# Mutations in a minibinder against a DUF86 domain-containing protein

Target, a DUF86 domain-containing protein from Methanomicrobiales: MKTDKMFTLHIRDETLFLEENTKGLTFEKLDTDRVVQHFVQKSLEIIGEASKKLSDEQKAQCPAISWNSVSGMRDRLTHSYFDINWEIVWNVLQNDIQPLKKCILKIISANGWG

Starting binder, 69 residues: MKELIEEIKKEIAIIEYLLERKESGFDLEDKQSSSDEFQEFASLSKDELERVLSVLRYILRRLEEIEKQ

A model of the two together, with the target as the first chain:
């Protein structure tokens, strides 16, 4: 059986990866660089999938996070490469990743999962 | 998460195939029906394919390490 620890660690790894690998990124590069587009999409999909499985108990530790929006990420990103709205992805990278990372690290600390 | 892991493995296999074809100088030939995913990767340069491959292998390794716990 998969556990909240495992889902939390998935989200941690991907938020850290995104933060590190989008440092200094511009919207123009996100909108045009196929390599960046691919890893950003894959990391956000992993975050969404893990968030679907994370229990409400853990999510309650971070009530400011829009968990429904995070959990729906894979569906919003997987239709086709022509249909991805990179402006929406940009806003997620700029505004949502760091608060989610901060929340996940808090959950890890509260449970001793480090 | 297992579905995503299998998806990434398929993408890696596609990219490895395309890199082999580009390195040998053969025209890209696909006797299977081209998927949108295959066409997306086929449109990338050799350098872009190598970069995506490197990232996907890294992501896959991290996913599998956590799933083993």
């Amino acid at each position: 059986m998969k556990t909240d620890k495992m889902f939390t660690l998935h989200i941690r790894d991907e938020t850290l990866f995104l933060e590190e690998n989008t440092k200094g990124l511009t919207f123009e590069k996100l909108d045009t660089d196929r390599v960046v587009q691919h890893f950003v999409q894959k990391s956000l999909e992993i975050i969404g999938e893990a968030s679907k499985k994370l229990s409400d108990e853990q999510k309650a530790q971070c009530p400011a996070i829009s968990w429904n929006s995070v959990s729906g990420m894979r569906d919003r990103l997987t239709h086709s490469y022509f249909d991805i709205n990179w402006e929406i992805v940009w806003n997620v990278l700029q505004n949502d990743i760091q608060p989610l990372k901060k929340c996940i690290l808090k959950i890890i600390s509260a449970n001793g999962w480090g | 998460m297992k579905e995503l892991i299998e998806e990434i493995k398929k993408e890696i296999a596609i990219i490895e195939y395309l890199l082999e074809r580009k390195e040998s100088g053969f025209d890209l030939e696909d006797k299977q029906s081209s998927s949108d995913e295959f066409q997306e990767f086929a449109s990338l340069s050799k350098d872009e394919l190598e970069r995506v491959l490197s990232v996907l292998r890294y992501i896959l390794r991290r996913l599998e390490e956590i799933e083993k716990q």

The site was largely helical, with hydrophobic target residues (Phe17, Val35, Phe39, Ile46) among polar ones (His10, Arg34, His38, Lys42, Arg74) and a loop carrying Tyr81 and Phe82. All structures and binding effects were computed rather than measured, and may be mistaken. Each trial mutated the best binder so far, called the template.

## Trial 1: Y58I

Y58I left predicted affinity about the same. Tyr58, in binder helix 3, had rested against target Phe17, which isoleucine only grazed. Binder Val55 gained contact with that ring, perhaps compensating. The starting design remained the template.

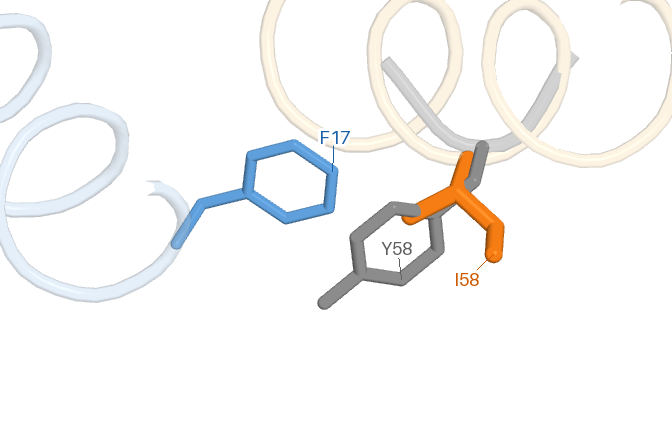
Y58I beside target Phe17, with the old side chain gray, the new one orange and target residues blue. The close-ups each come from a single predicted structure, whose polar contacts are dashed; some don't hold up in repeat predictions, and the text doesn't count them.

## Trial 2: F41L and E48K

With F41L and E48K, the binder was far less likely to bind, by the model. Phe41 (helix 2) had contacted target His38, and Glu48 (helix 3) target Val35. No reliable complex emerged, so the lost ring and the reversed charge both remained possible causes.

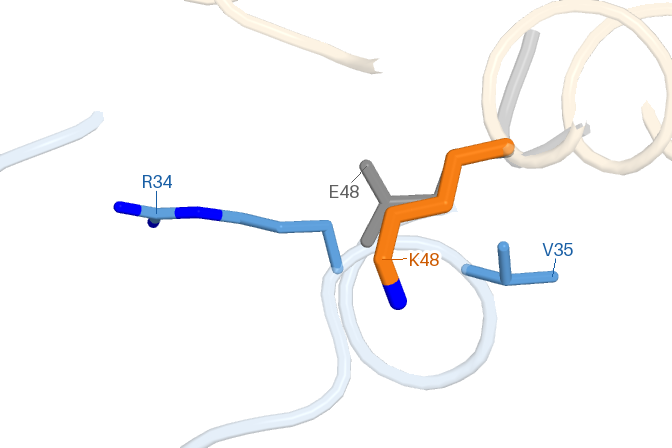
E48K with target Arg34 and Val35.

## Trial 3: E11S

Predicted affinity hardly changed with E11S. Glu11, in helix 1, had formed a hydrogen bond to target His38 and a salt bridge to target Lys42. Serine kept neither, suggesting that they were dispensable or offset by a new salt bridge from binder Glu40 to target Arg34.

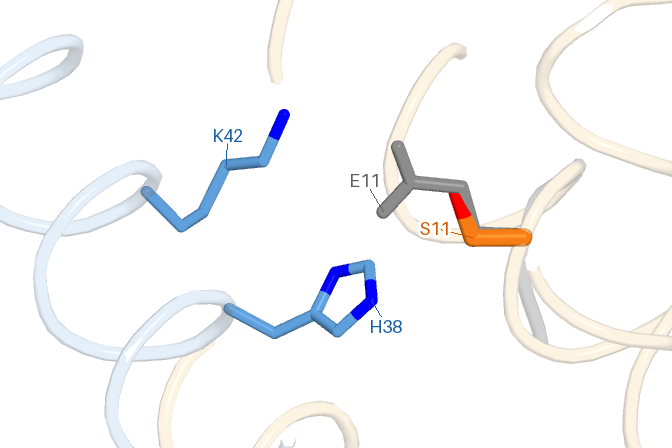
E11S with target His38 and Lys42.

## Trial 4: E11L

E11L gave much lower predicted affinity, and the binder could not be placed reliably. Since serine was tolerated, losing the bonds to target His38 and Lys42 seemed an insufficient explanation. A bulky nonpolar group may have suited this polar spot poorly.

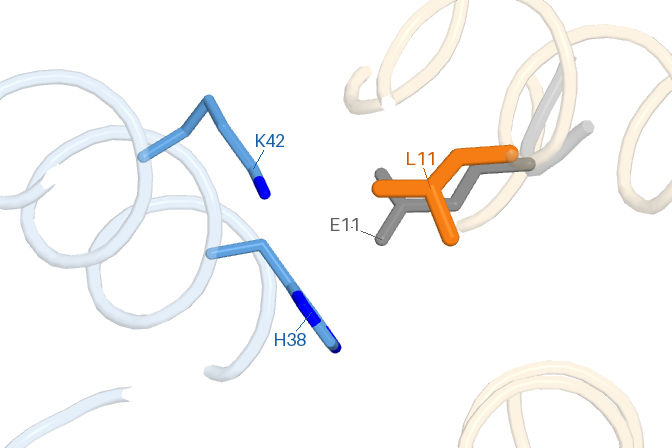
E11L with target His38 and Lys42.

## Trial 5: R51Y and I66L

R51Y and I66L in helix 3 made binding much less likely, by the model. Arg51 had touched target Val35, while Ile66 had lain against target Met6, Leu9, His10 and Asp13. Without a dependable complex, neither mutation could be singled out.

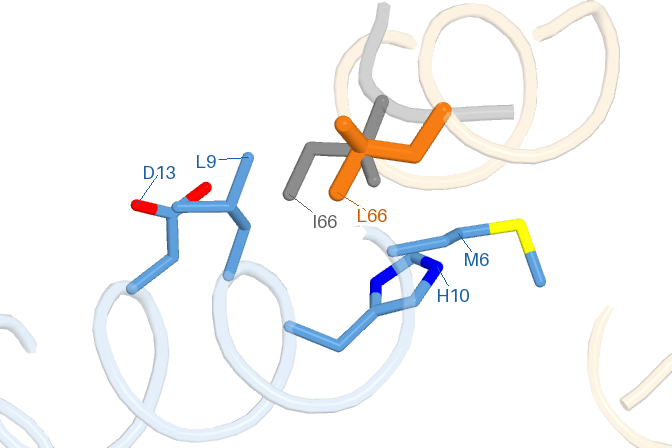
I66L with target Met6, Leu9, His10 and Asp13.

## Trial 6: Q39I and E67T

Predicted affinity was lower with Q39I and E67T. Position 39, in helix 2, made no lasting contact before or after. Glu67, in helix 3, had formed a salt bridge to target Lys2 and a hydrogen bond to target His10. The shorter threonine lost both, making it the likelier cause.

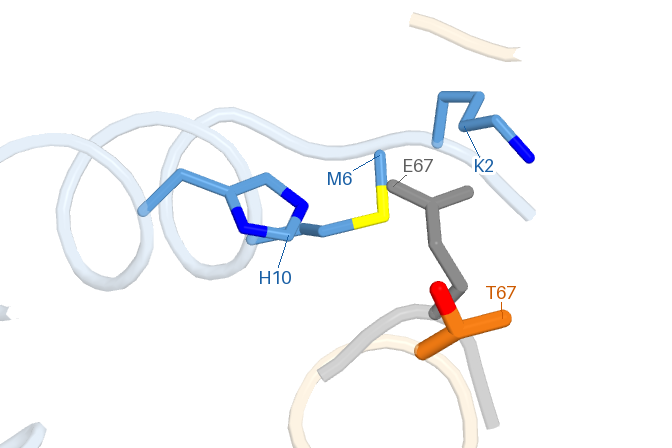
E67T with target Lys2, Met6 and His10.

## Trial 7: I59M

I59M gave higher predicted affinity. Ile59, in helix 3, had only brushed target Glu14, Phe39, Ser43 and Ile46. Methionine settled against target Phe17, Phe39, Lys42 and Ser43, its long, flexible chain probably filling space that branched isoleucine could not. This design became the template.

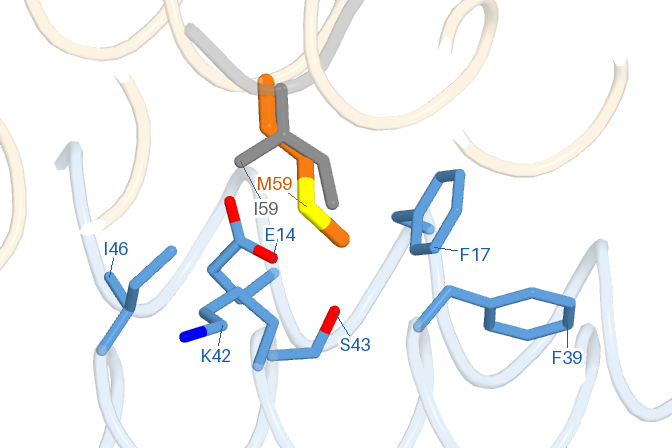
I59M with target Glu14, Phe17, Phe39, Lys42, Ser43 and Ile46.

## Trial 8: F41Q and I66L

Combining F41Q and I66L left the binder far less likely to bind, by the model. Gln41 scarcely reached target His38, where the phenyl ring had rested, and Leu66 kept target Leu9 and His10 but lost Met6. Each position had featured in an earlier large drop, though neither had been isolated.

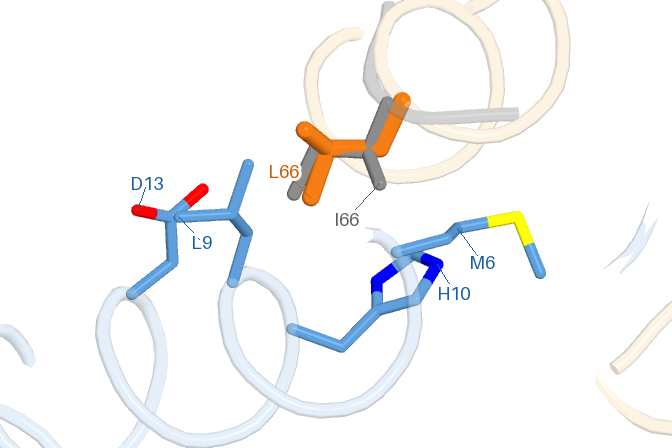
I66L with target Met6, Leu9, His10 and Asp13.

## Trial 9: L4V

L4V made little difference to predicted affinity. Leu4, in helix 1, had contacted target Glu45, Ile46, Glu49 and Arg74. The smaller valine gave up Glu45 and kept the rest, suggesting some latitude in size. The template was unchanged.

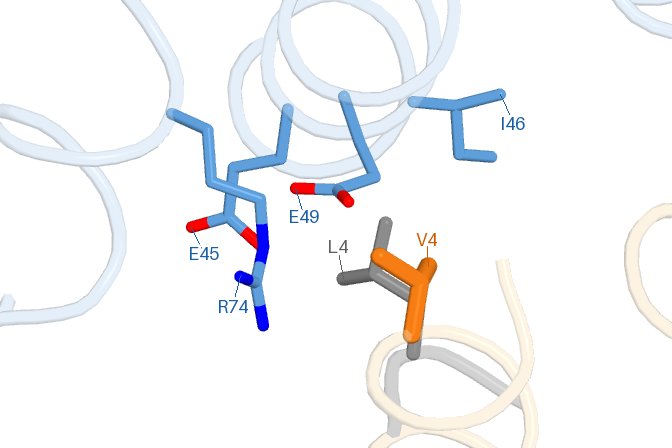
L4V with target Glu45, Ile46, Glu49 and Arg74.

## Trial 10: E40R and E67I

Predicted affinity was much lower after E40R and E67I. Position 40, in helix 2, kept its backbone hydrogen bond to target Arg34 but now brought a like charge near it. Ile67 lost the glutamate's contacts with target Met6 and His10, including the hydrogen bond. Either change could have contributed.

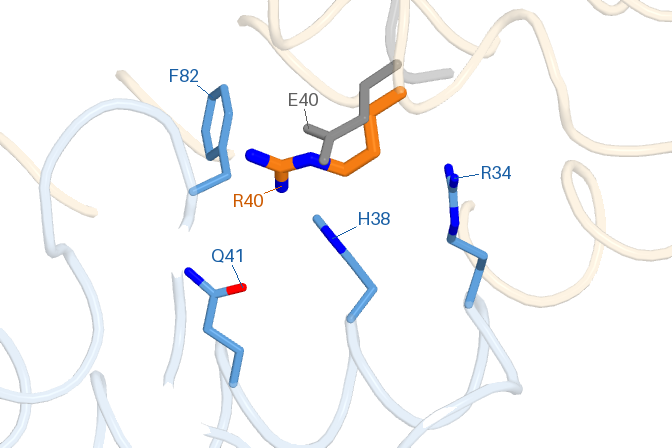
E40R with target Arg34, His38, Gln41 and Phe82.

## Trial 11: L4I and R51T

L4I with R51T left the binder about as likely to bind, by the model. Ile4 lost target Glu45, as valine had, and Thr51 still touched target Val35. That contact apparently did not require arginine's length or charge. Neither mutation was kept.

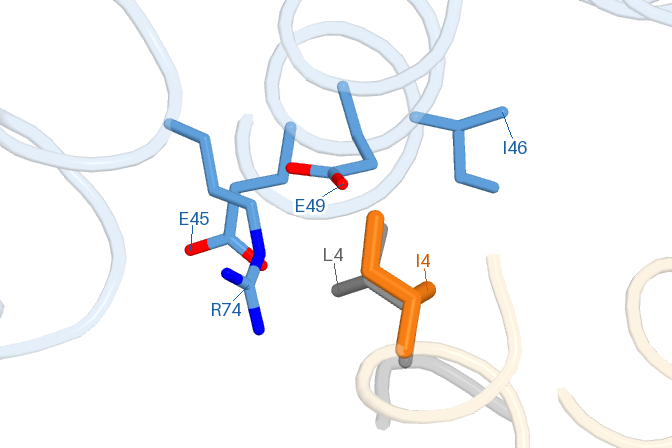
L4I with target Glu45, Ile46, Glu49 and Arg74.

## Trial 12: L4I and E40Y

Predicted affinity was higher with L4I and E40Y. Ile4 retained target Glu45, Ile46 and Arg74 but lost Glu49. Position 40 traded its backbone bond to target Arg34 for contact with target Tyr81 and Phe82, and binder Glu37 gained a hydrogen bond to Tyr81. Clustering of aromatic rings was the likelier source of the gain, although E40Y was not tested alone. Both mutations joined Met59 in the template.

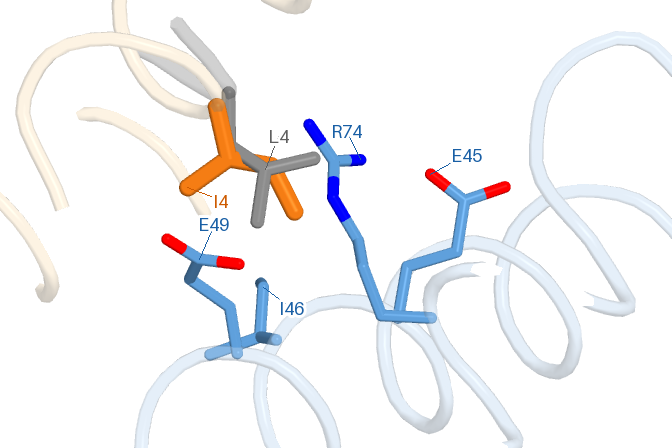
L4I with target Glu45, Ile46, Glu49 and Arg74.

## Trial 13: I66Y

I66Y made the binder less likely to bind, by the model. Tyrosine kept isoleucine's contacts with target Met6, Leu9, His10 and Asp13 and added a hydrogen bond to Asp13. However, binder Glu67 lost its hold on His10, possibly displaced by the larger ring.

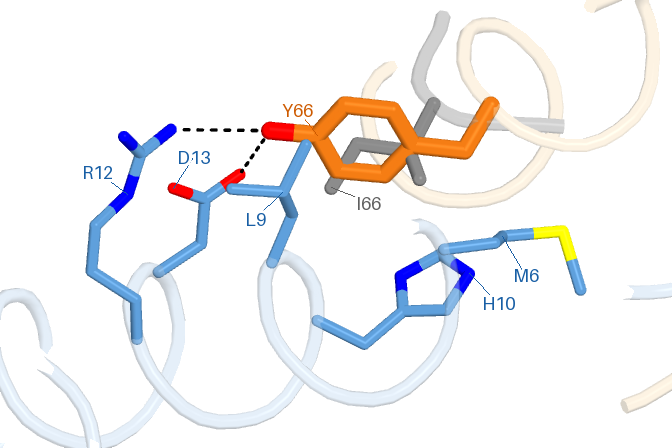
I66Y with target Met6, Leu9, His10, Arg12 and Asp13.

## Trial 14: D36I

Predicted affinity stayed level with D36I. Asp36, in helix 2, had touched target Phe82, and isoleucine reached Tyr81 as well. Binder Glu37 switched its hydrogen bond from Tyr81 to target His79. The added nonpolar contact brought no evident benefit.

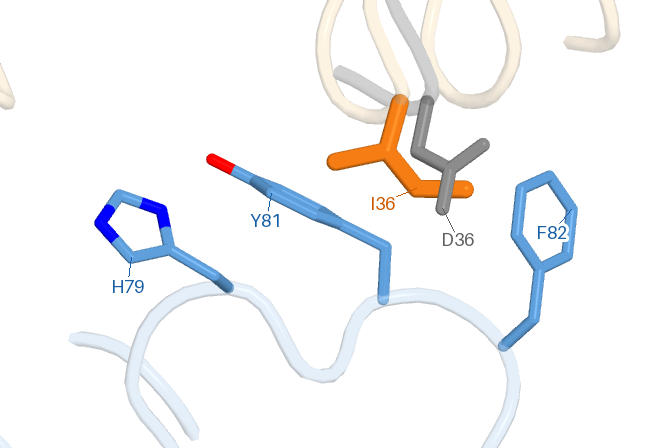
D36I with target His79, Tyr81 and Phe82.

## Trial 15: D36I and S43L

D36I with S43L also left predicted affinity essentially unchanged. Ile36 behaved as before, while position 43, in helix 2, exchanged a hydrogen bond to target Arg34 for contact with target Phe82. The exchange may have been roughly even, and the template stood.

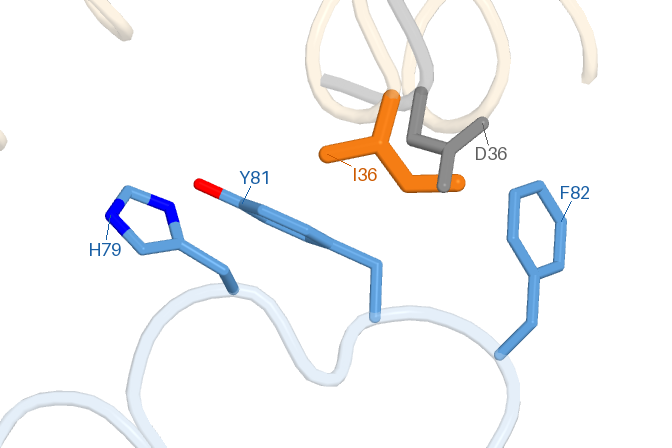
D36I with target His79, Tyr81 and Phe82.

## Trial 16: M1Y and Q39N

M1Y and Q39N gave far lower predicted affinity. The binder's N-terminal Met1 had lain against target Phe7, His10, Ile46, Glu49 and Ala50. Tyrosine hydrogen-bonded to His10 but lost Ile46, and binder Ile66 lost target Leu9 and Asp13. Asn39 gave up only a faint contact with target Phe82, so a poor fit of the rigid ring seemed the more plausible cause.

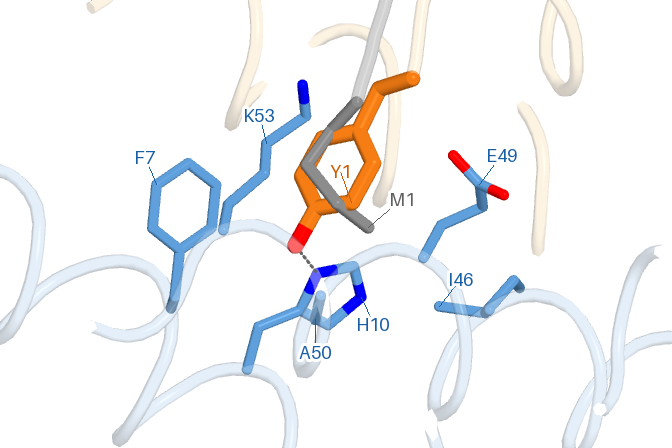
M1Y with target Phe7, His10, Ile46, Glu49, Ala50 and Lys53.

## Trial 17: L63V

With L63V, binding was about equally likely, by the model. Leu63, in helix 3, had spanned target His10 and Ile46, whereas the shorter valine reached only His10. Binder Met59 regained contact with target Phe17, which may have offset the loss.

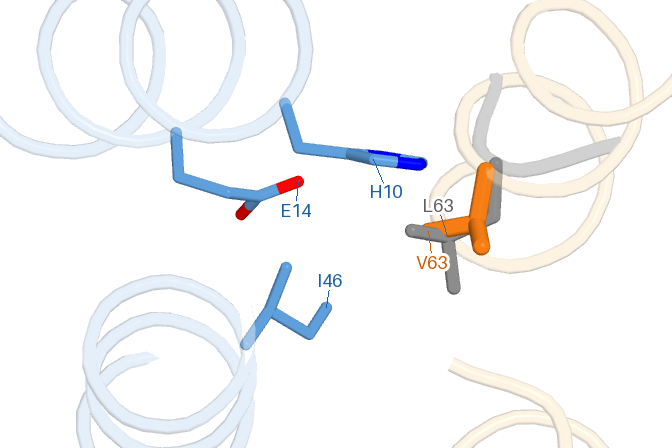
L63V with target His10, Glu14 and Ile46.

## Trial 18: E37A and V52L

E37A and V52L produced no clear shift in predicted affinity. Ala37 still touched target Tyr81 without the hydrogen bond, and Leu52, in helix 3, kept target His38 but lost Val35. New salt bridges, from binder Glu7 to target Lys42 and binder Arg51 to target Asp33, may have compensated. Neither mutation was retained.

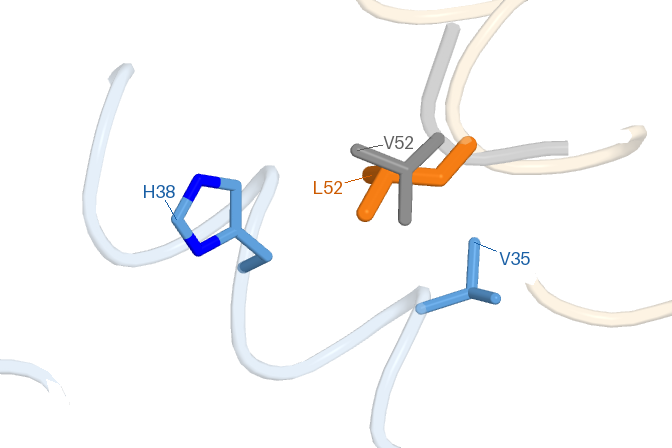
V52L with target Val35 and His38.

## The final design and the target's preferences

The best design came from trial 12 and carried L4I, E40Y and I59M. Its interface was modelled with confidence, and its predicted affinity was higher than that of the starting binder.

Final binder: MKEIIEEIKKEIAIIEYLLERKESGFDLEDKQSSSDEFQYFASLSKDELERVLSVLRYMLRRLEEIEKQ

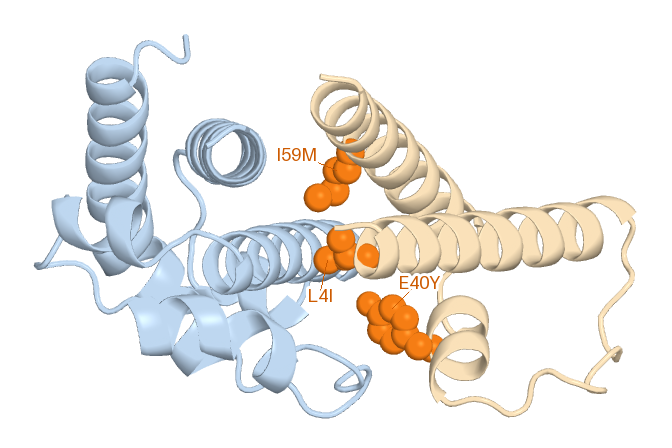
The final complex, with the target pale blue, the binder pale orange and the side chains that differ from the start as orange spheres.

The predictions favored a long, flexible nonpolar side chain at binder position 59, against target Lys42 and Ser43, and probably an aromatic one at position 40, against target Tyr81 and Phe82. Around target His10, they favored keeping the binder's Met1, Ile66 and hydrogen-bonding Glu67, and beside target His38, its Phe41. Of these retained residues, only Ile66 was mutated alone.

Binder position 4 accepted leucine, isoleucine or valine against target Ile46, and position 11 accepted glutamate or serine. Positions 36, 37, 43, 51, 52, 58 and 63 each tolerated a substitution without predicted gain.

The predictions argued against leucine at position 11 and tyrosine at position 66. From paired mutations, they also cautioned against tyrosine at 1 or 51, arginine at 40, lysine at 48, leucine at 66 and replacing Phe41 or Glu67. An added hydrogen bond did not ensure higher predicted affinity when neighboring contacts were lost.